Researcher: The target is a bacterial TfoX N-terminal domain-containing protein, possibly just one domain of it: MPNIEAVWARIQEHESEEFHQIRGKAFHYGMFGGSIALSTTNQQIAKSDFEKALERVPLRNTVPVQDLRGPSYIYAILMDKRIRQNDW

The starting binder is this nanobody: QVQLVESGGGLVQAGGSLRLSCAASGSTFGLIRMGWYRQAPGKQRELVAAIDRHGLEIYADSVKGRFTISRDNAKNTVYLQMNSLKPGDTAVYYCNLKKKEGGRPADYWGQGTQVTVSS

Backbone model:
Amino acid sequence: MPNIEAVWARIQEHESEEFHQIRGKAFHYGMFGGSIALSTTNQQIAKSDFEKALERVPLRNTVPVQDLRGPSYIYAILMDKRIRQNDW
Amino acid sequence: QVQLVESGGGLVQAGGSLRLSCAASGSTFGLIRMGWYRQAPGKQRELVAAIDRHGLEIYADSVKGRFTISRDNAKNTVYLQMNSLKPGDTAVYYCNLKKKEGGRPADYWGQGTQVTVSS
């Protein structure tokens, strides 16, 4: 199981690339300090939110992360094969 | 193989405006984003504003509503319109370009342009 630093590096490598929410809505993100900015909302998601979500992978749906900021985006990013890379 | 040239810095009174330009030469194939960072003496370099290849604009909280980033794709140039300048905006402003080279992100930096805001 990679740590948050390794996973954050994967997230950084795929900025500006297209991702899809669980129902198929497309989005992309850009890196902003210790957070990401999202193309479809003014919300930002912090590295610490991803760290918390990483403790709960693999995610079947968005429900296990509903207490975090941007759960649909967290799900989409962590469960994408470019990010998960078969590690969860 | 990408060179960035900033212009538009200078001395300005508080409340004034400046417009920074950054022209990129060389290949921008694989462009991820272009943007502006700044560094004040004794401080870490911080992101000010960026615009990605899709047009997503990103701003530091300290400049939101006052600064506007834009891009002219025909000229490979990004601009930073800085309005309502404050002494705390005083810094060297660096242009940054991020692109993929051989499947990996690479960063390019300009030489920096000084912005000084007098009270």

Where do they meet?

Modeller: The site runs from the target's helical Gln12 and Glu13 through a loop bearing Glu15, Ser16 and Glu17, and takes in His28, Ser39 and the largely nonpolar strand residues Gly30, Met31, Phe32, Ala37 and Leu38. Nanobody numbering is sequential along its chain. All the structures and binding effects here come from computation, not measurement.

Researcher: The binder's Arg53, in CDR2, hydrogen-bonds to the target's Ser16. After Arg53Thr, is binding up, down or flat?

Modeller: Flat, by prediction. Threonine makes no lasting target contact, so that bond appears dispensable here. The starting design remains our template, the best so far.

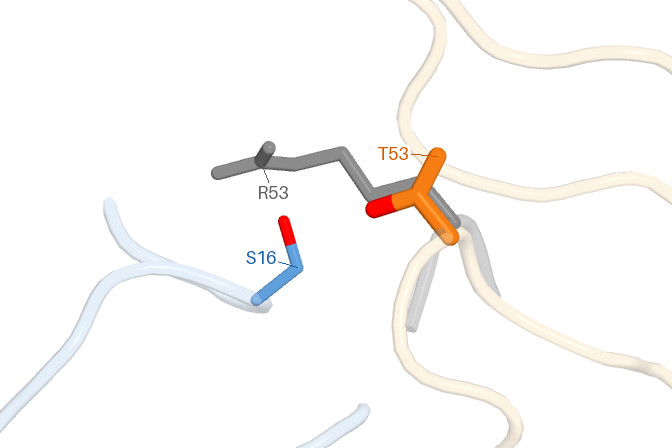
Arg53Thr beside Ser16, with the old side chain gray, the new one orange and target residues blue. The close-ups each come from a single predicted structure, whose polar contacts are dashed; the text counts only contacts that most of the models share.

Researcher: Tyr59, also in CDR2, only grazes the target's Phe32. Does Tyr59Arg make a better binder?

Modeller: No, it's predicted to be about the same. Arginine grazes Phe32 too, and the binder's Leu56 adds contact with Ala37. Position 59 seems peripheral, and the template stays.

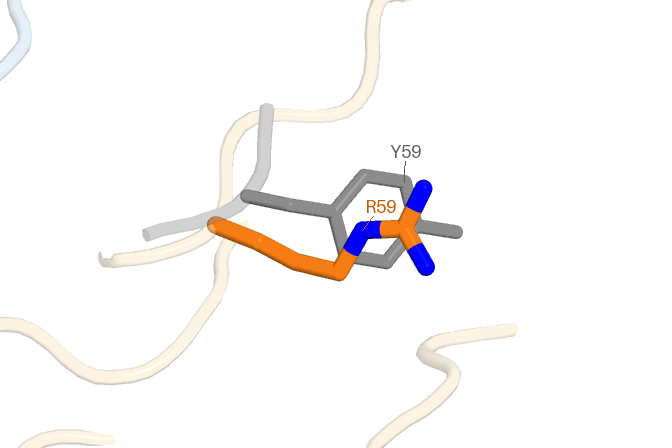
Tyr59Arg, with no target residue near enough to draw.

Researcher: Ile58 in CDR2 rests against the target's Gly30, Phe32 and Ala37. Suppose we introduce Ile58Asp. What happens?

Modeller: Predicted binding decreases sharply, and no reliable complex emerges. A carboxylate on that nonpolar patch would probably give up water without finding a partner.

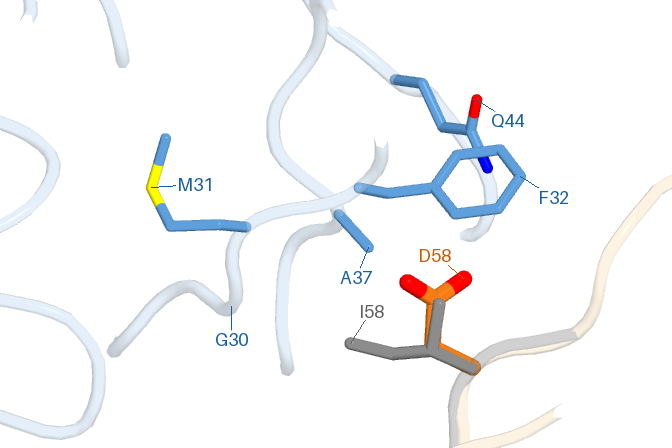
Ile58Asp laid onto the template's pose, with target Gly30, Met31, Phe32, Ala37 and Gln44.

Researcher: Arg33 in CDR1 forms a salt bridge with the target's Glu15 and hydrogen-bonds to the Met31 backbone. Does Arg33Thr improve complementarity?

Modeller: No, modelled binding worsens, and the pose becomes uncertain. Threonine is short and neutral, so presumably it cannot link the acidic loop to the strand as arginine does.

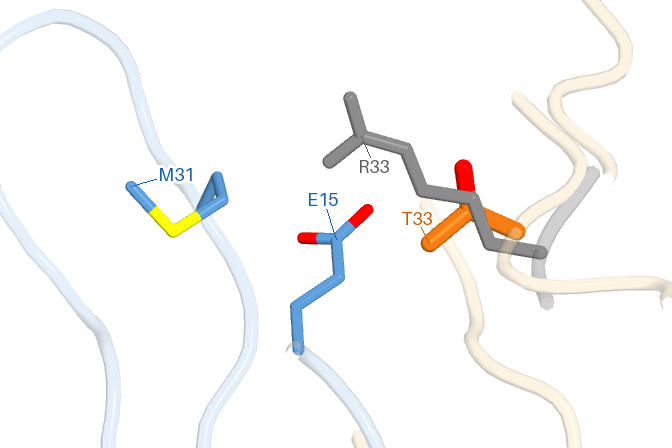
Arg33Thr with target Glu15 and Met31.

Researcher: Pro105 in CDR3 lies against the target's Glu13. What happens if we go with Pro105Asn?

Modeller: Predicted binding improves, making this the template. Asparagine lightly touches Gln12 and Glu13, while the binder's Lys100 switches its salt bridge from Glu17 to Glu13. Removing proline frees the backbone and supplies an NH, which may help CDR3 settle against the helix.

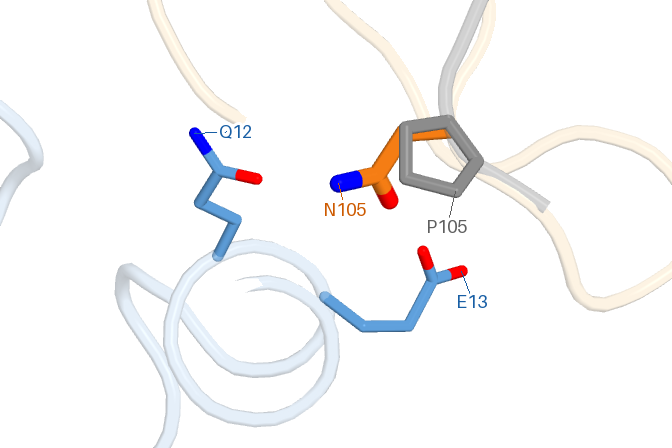
Pro105Asn with target Gln12 and Glu13.

Researcher: Asp52 in CDR2 hydrogen-bonds to the target's His28. Would the Asp52Asn variant outcompete the template?

Modeller: No, it's expected to lose. Asparagine keeps the His28 bond, but the binder's Arg33 loses its salt bridge to Glu15. Perhaps aspartate's charge helps hold that arginine in position.

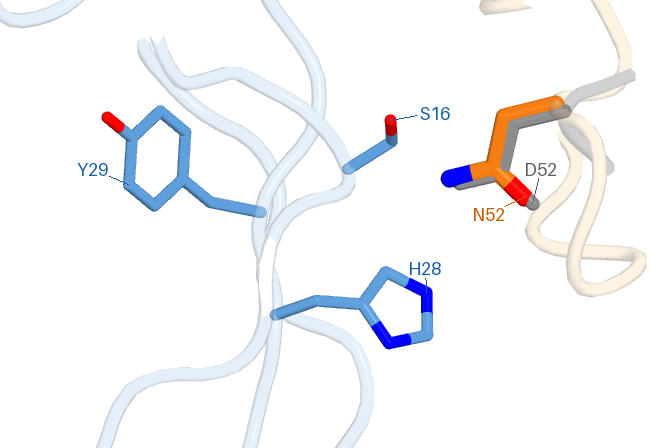
Asp52Asn with target Ser16, His28 and Tyr29.

Researcher: Take Arg33Ile, Arg53Leu and Ile58Gly together. The old residues engage the target's Glu15 and Met31, the Ser16 backbone, and the nonpolar patch, respectively. Up, down or flat?

Modeller: Far down in the prediction, with no dependable pose. Losing both the charge at 33 and the side chain at 58 is a plausible cause, though the mutations can't be judged separately.

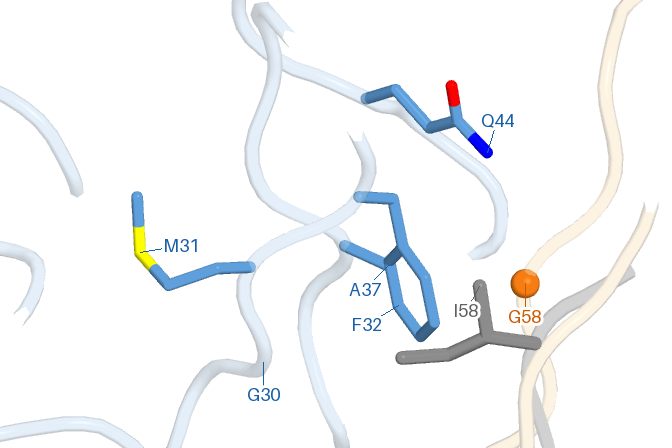
Ile58Gly, one of this variant's mutations, with target Gly30, Met31, Phe32, Ala37 and Gln44.

Researcher: Leu56 in CDR2 leans on the target's Leu38. Does Leu56Met, with Arg33Leu at the Glu15 contact and Ile58Thr at the nonpolar patch, make a better binder?

Modeller: No, a much worse one is predicted, and its placement is unresolved. Leucine cannot form a salt bridge, and threonine is smaller and more polar than isoleucine. Either could be responsible, so we learn little about methionine.

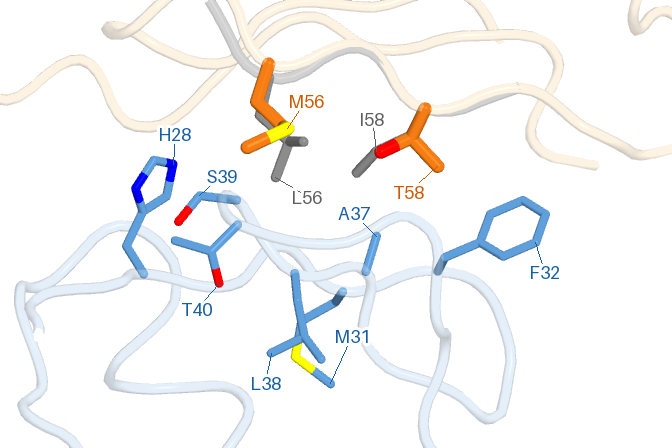
Ile58Thr and Leu56Met laid onto the template's pose, with target His28, Met31, Phe32 and Ala37 through Thr40.

Researcher: Say we introduce Asp52Thr, replacing the binder's hydrogen-bond partner for His28. What happens?

Modeller: Computed binding decreases steeply, with no convincing docked arrangement. Threonine lacks the charge, as asparagine does, and its short, branched shape may also reach His28 poorly.

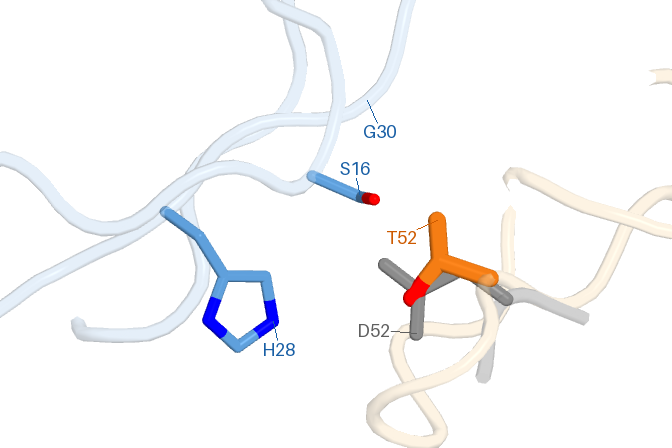
Asp52Thr with target Ser16, His28 and Gly30.

Researcher: Does Leu56Phe, at the binder's contact with Leu38, improve complementarity?

Modeller: Yes, predicted binding improves greatly, and this becomes the template. Phenylalanine packs against the target's His28, Ala37, Leu38 and Ser39. Its broad ring likely covers surface that leucine leaves exposed.

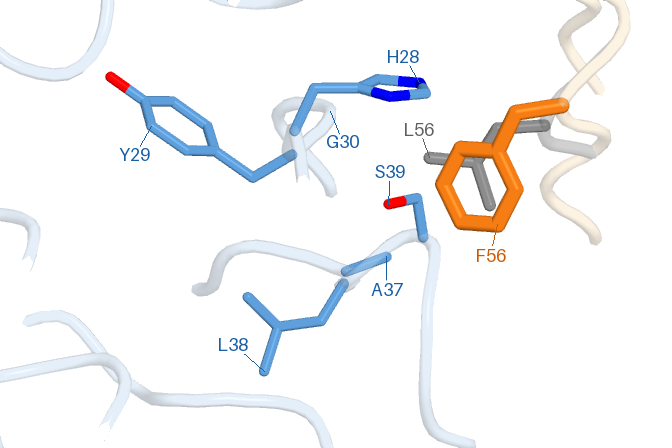
Leu56Phe with target His28, Tyr29, Gly30, Ala37, Leu38 and Ser39.

Researcher: Glu57 in CDR2 and Gly102 in CDR3 make no persistent target contact, and Tyr59 just brushes Phe32. What happens with Glu57Ile, Tyr59Leu and Gly102Arg?

Modeller: Modelled binding improves, and all three enter the template. The new residues touch the target no more than the old, although the binder's Lys98 now packs against Glu15. The contacts don't really explain the gain. A more positive binder might suit this acidic site, but no individual mutation can take credit.

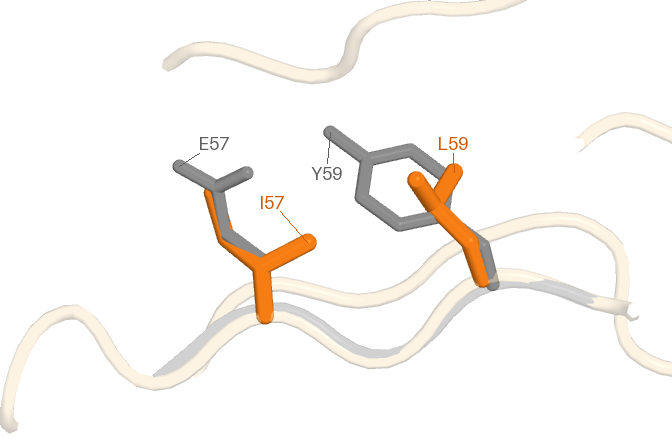
Tyr59Leu and Glu57Ile, with no target residue within drawing range.

Researcher: Would Asp52Arg, replacing the residue bonded to the target's His28, outcompete this template?

Modeller: No, it's expected to lose badly, and no trustworthy pose appears. Arginine reverses the charge and adds bulk, so it may crowd His28 or repel the binder's Arg33.

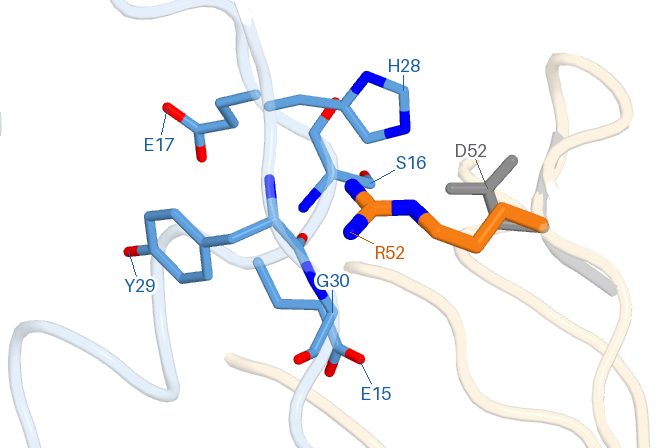
Asp52Arg laid onto the template's pose, with target Glu15, Ser16, Glu17, His28, Tyr29 and Gly30.

Researcher: His54 in CDR2 bonds to the target's Ser16 backbone and packs against His28. In CDR3, Arg104 skims Glu13, while Asn105 in this template hydrogen-bonds to the Gln12 backbone and, through its own backbone, to Glu13. After His54Leu, Arg104His and Asn105His: up, down or flat?

Modeller: Predicted binding is far down. Leu54 keeps the His28 packing but loses the Ser16 bond, His104 has no stable contact, and His105 bonds to the Glu13 backbone while letting go of Gln12. The binder's Asp52 gains a bond to Ser16, but Arg53 loses one there, Lys98 stops packing against Glu15, and Lys100 loses its bond to the Glu13 backbone. The polar network seems to loosen broadly, with no single culprit identifiable.

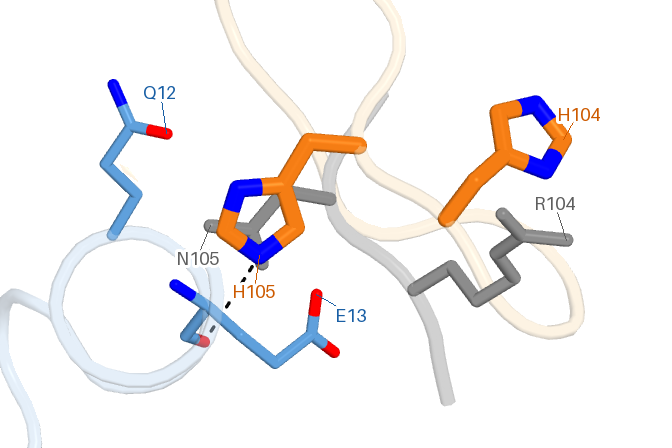
Asn105His and Arg104His with target Gln12 and Glu13.

Researcher: Asp52 bonds to the target's His28, Arg53 bonds to Ser16, and Leu59 grazes Phe32. Do Asp52Ser, Arg53Lys and Leu59Ile make a better binder?

Modeller: No, a far worse one, by prediction. Ser52 merely brushes Ser16 and His28, Lys53 brushes Ser16, and Ile59 still grazes Phe32. Given the single mutations at these positions, I suspect the loss of aspartate, though this variant doesn't isolate it.

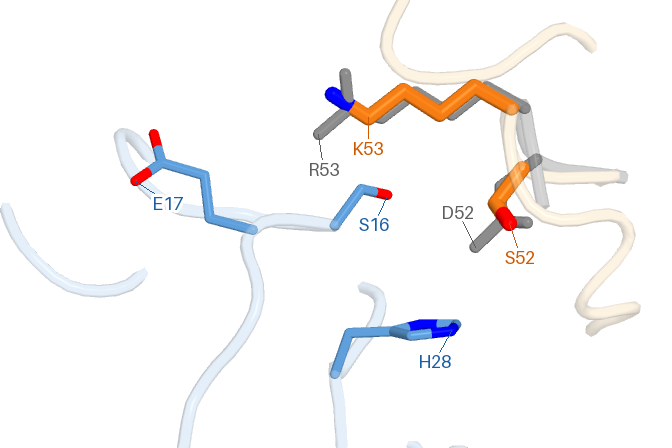
Asp52Ser and Arg53Lys with target Ser16, Glu17 and His28.

Researcher: Suppose we introduce Arg33Lys, Arg53Tyr and Gly103Asp. Arg33 holds the target's Glu15 and Met31, Arg53 bonds to Ser16, and Gly103 in CDR3 lightly touches Glu13. What happens?

Modeller: Expected binding decreases heavily. Lys33 retains the Glu15 salt bridge but loses the Met31 backbone bond. Tyr53 keeps only the bond to Ser16's backbone, and the binder's Asp52 gains a bond to Ser16. Asp103 puts a negative charge beside Glu13. Repulsion there could contribute, as could lysine's inability to match arginine's forked hydrogen bonding.

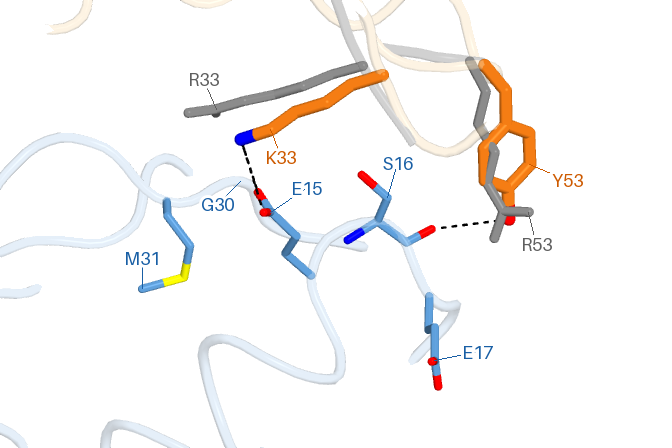
Arg33Lys and Arg53Tyr with target Glu15, Ser16, Glu17, Gly30 and Met31.

Researcher: Does Arg33Tyr, at the binder's link to Glu15 and Met31, improve complementarity?

Modeller: No, predicted binding worsens greatly, and the complex cannot be placed with confidence. Tyrosine is large and can donate a hydrogen bond, but it is neutral and stiff, which probably suits this spot poorly.

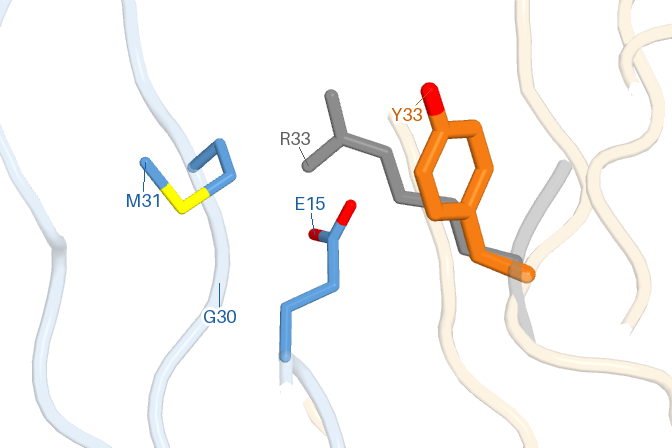
Arg33Tyr with target Glu15, Gly30 and Met31.

Researcher: Which design is best overall?

Modeller: The template carrying Leu56Phe, Glu57Ile, Tyr59Leu, Gly102Arg and Pro105Asn. Its modelled interface is confident, and it is predicted to bind far better than the start.

Its sequence is: QVQLVESGGGLVQAGGSLRLSCAASGSTFGLIRMGWYRQAPGKQRELVAAIDRHGFIILADSVKGRFTISRDNAKNTVYLQMNSLKPGDTAVYYCNLKKKERGRNADYWGQGTQVTVSS

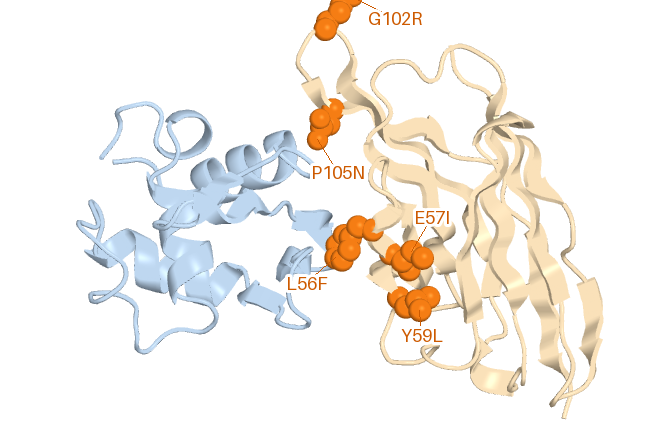
The final complex, with the target pale blue, the binder pale orange and side chains that differ from the start as orange spheres.

Researcher: So what does this target want from a binder?

Modeller: The predictions favor arginine at binder position 33, spanning the target's Glu15 and Met31 backbone, and aspartate at 52, facing His28. On the strands they favor hydrophobic coverage: isoleucine at 58 over Gly30, Phe32 and Ala37, and phenylalanine at 56 over Ala37, Leu38 and Ser39. Asparagine is preferred to proline at 105, beside Gln12 and Glu13.

His54 at Ser16 and His28, Lys98 and Lys100 along the acidic stretch, Ile32 at Glu15 and framework Leu47 at Phe32 complete the interface, though none is tested alone. Positions 53 and 59 each tolerate a single substitution. The predictions argue against replacing Arg33, neutralizing or reversing the charge of Asp52, and putting a charged or smaller residue in place of Ile58.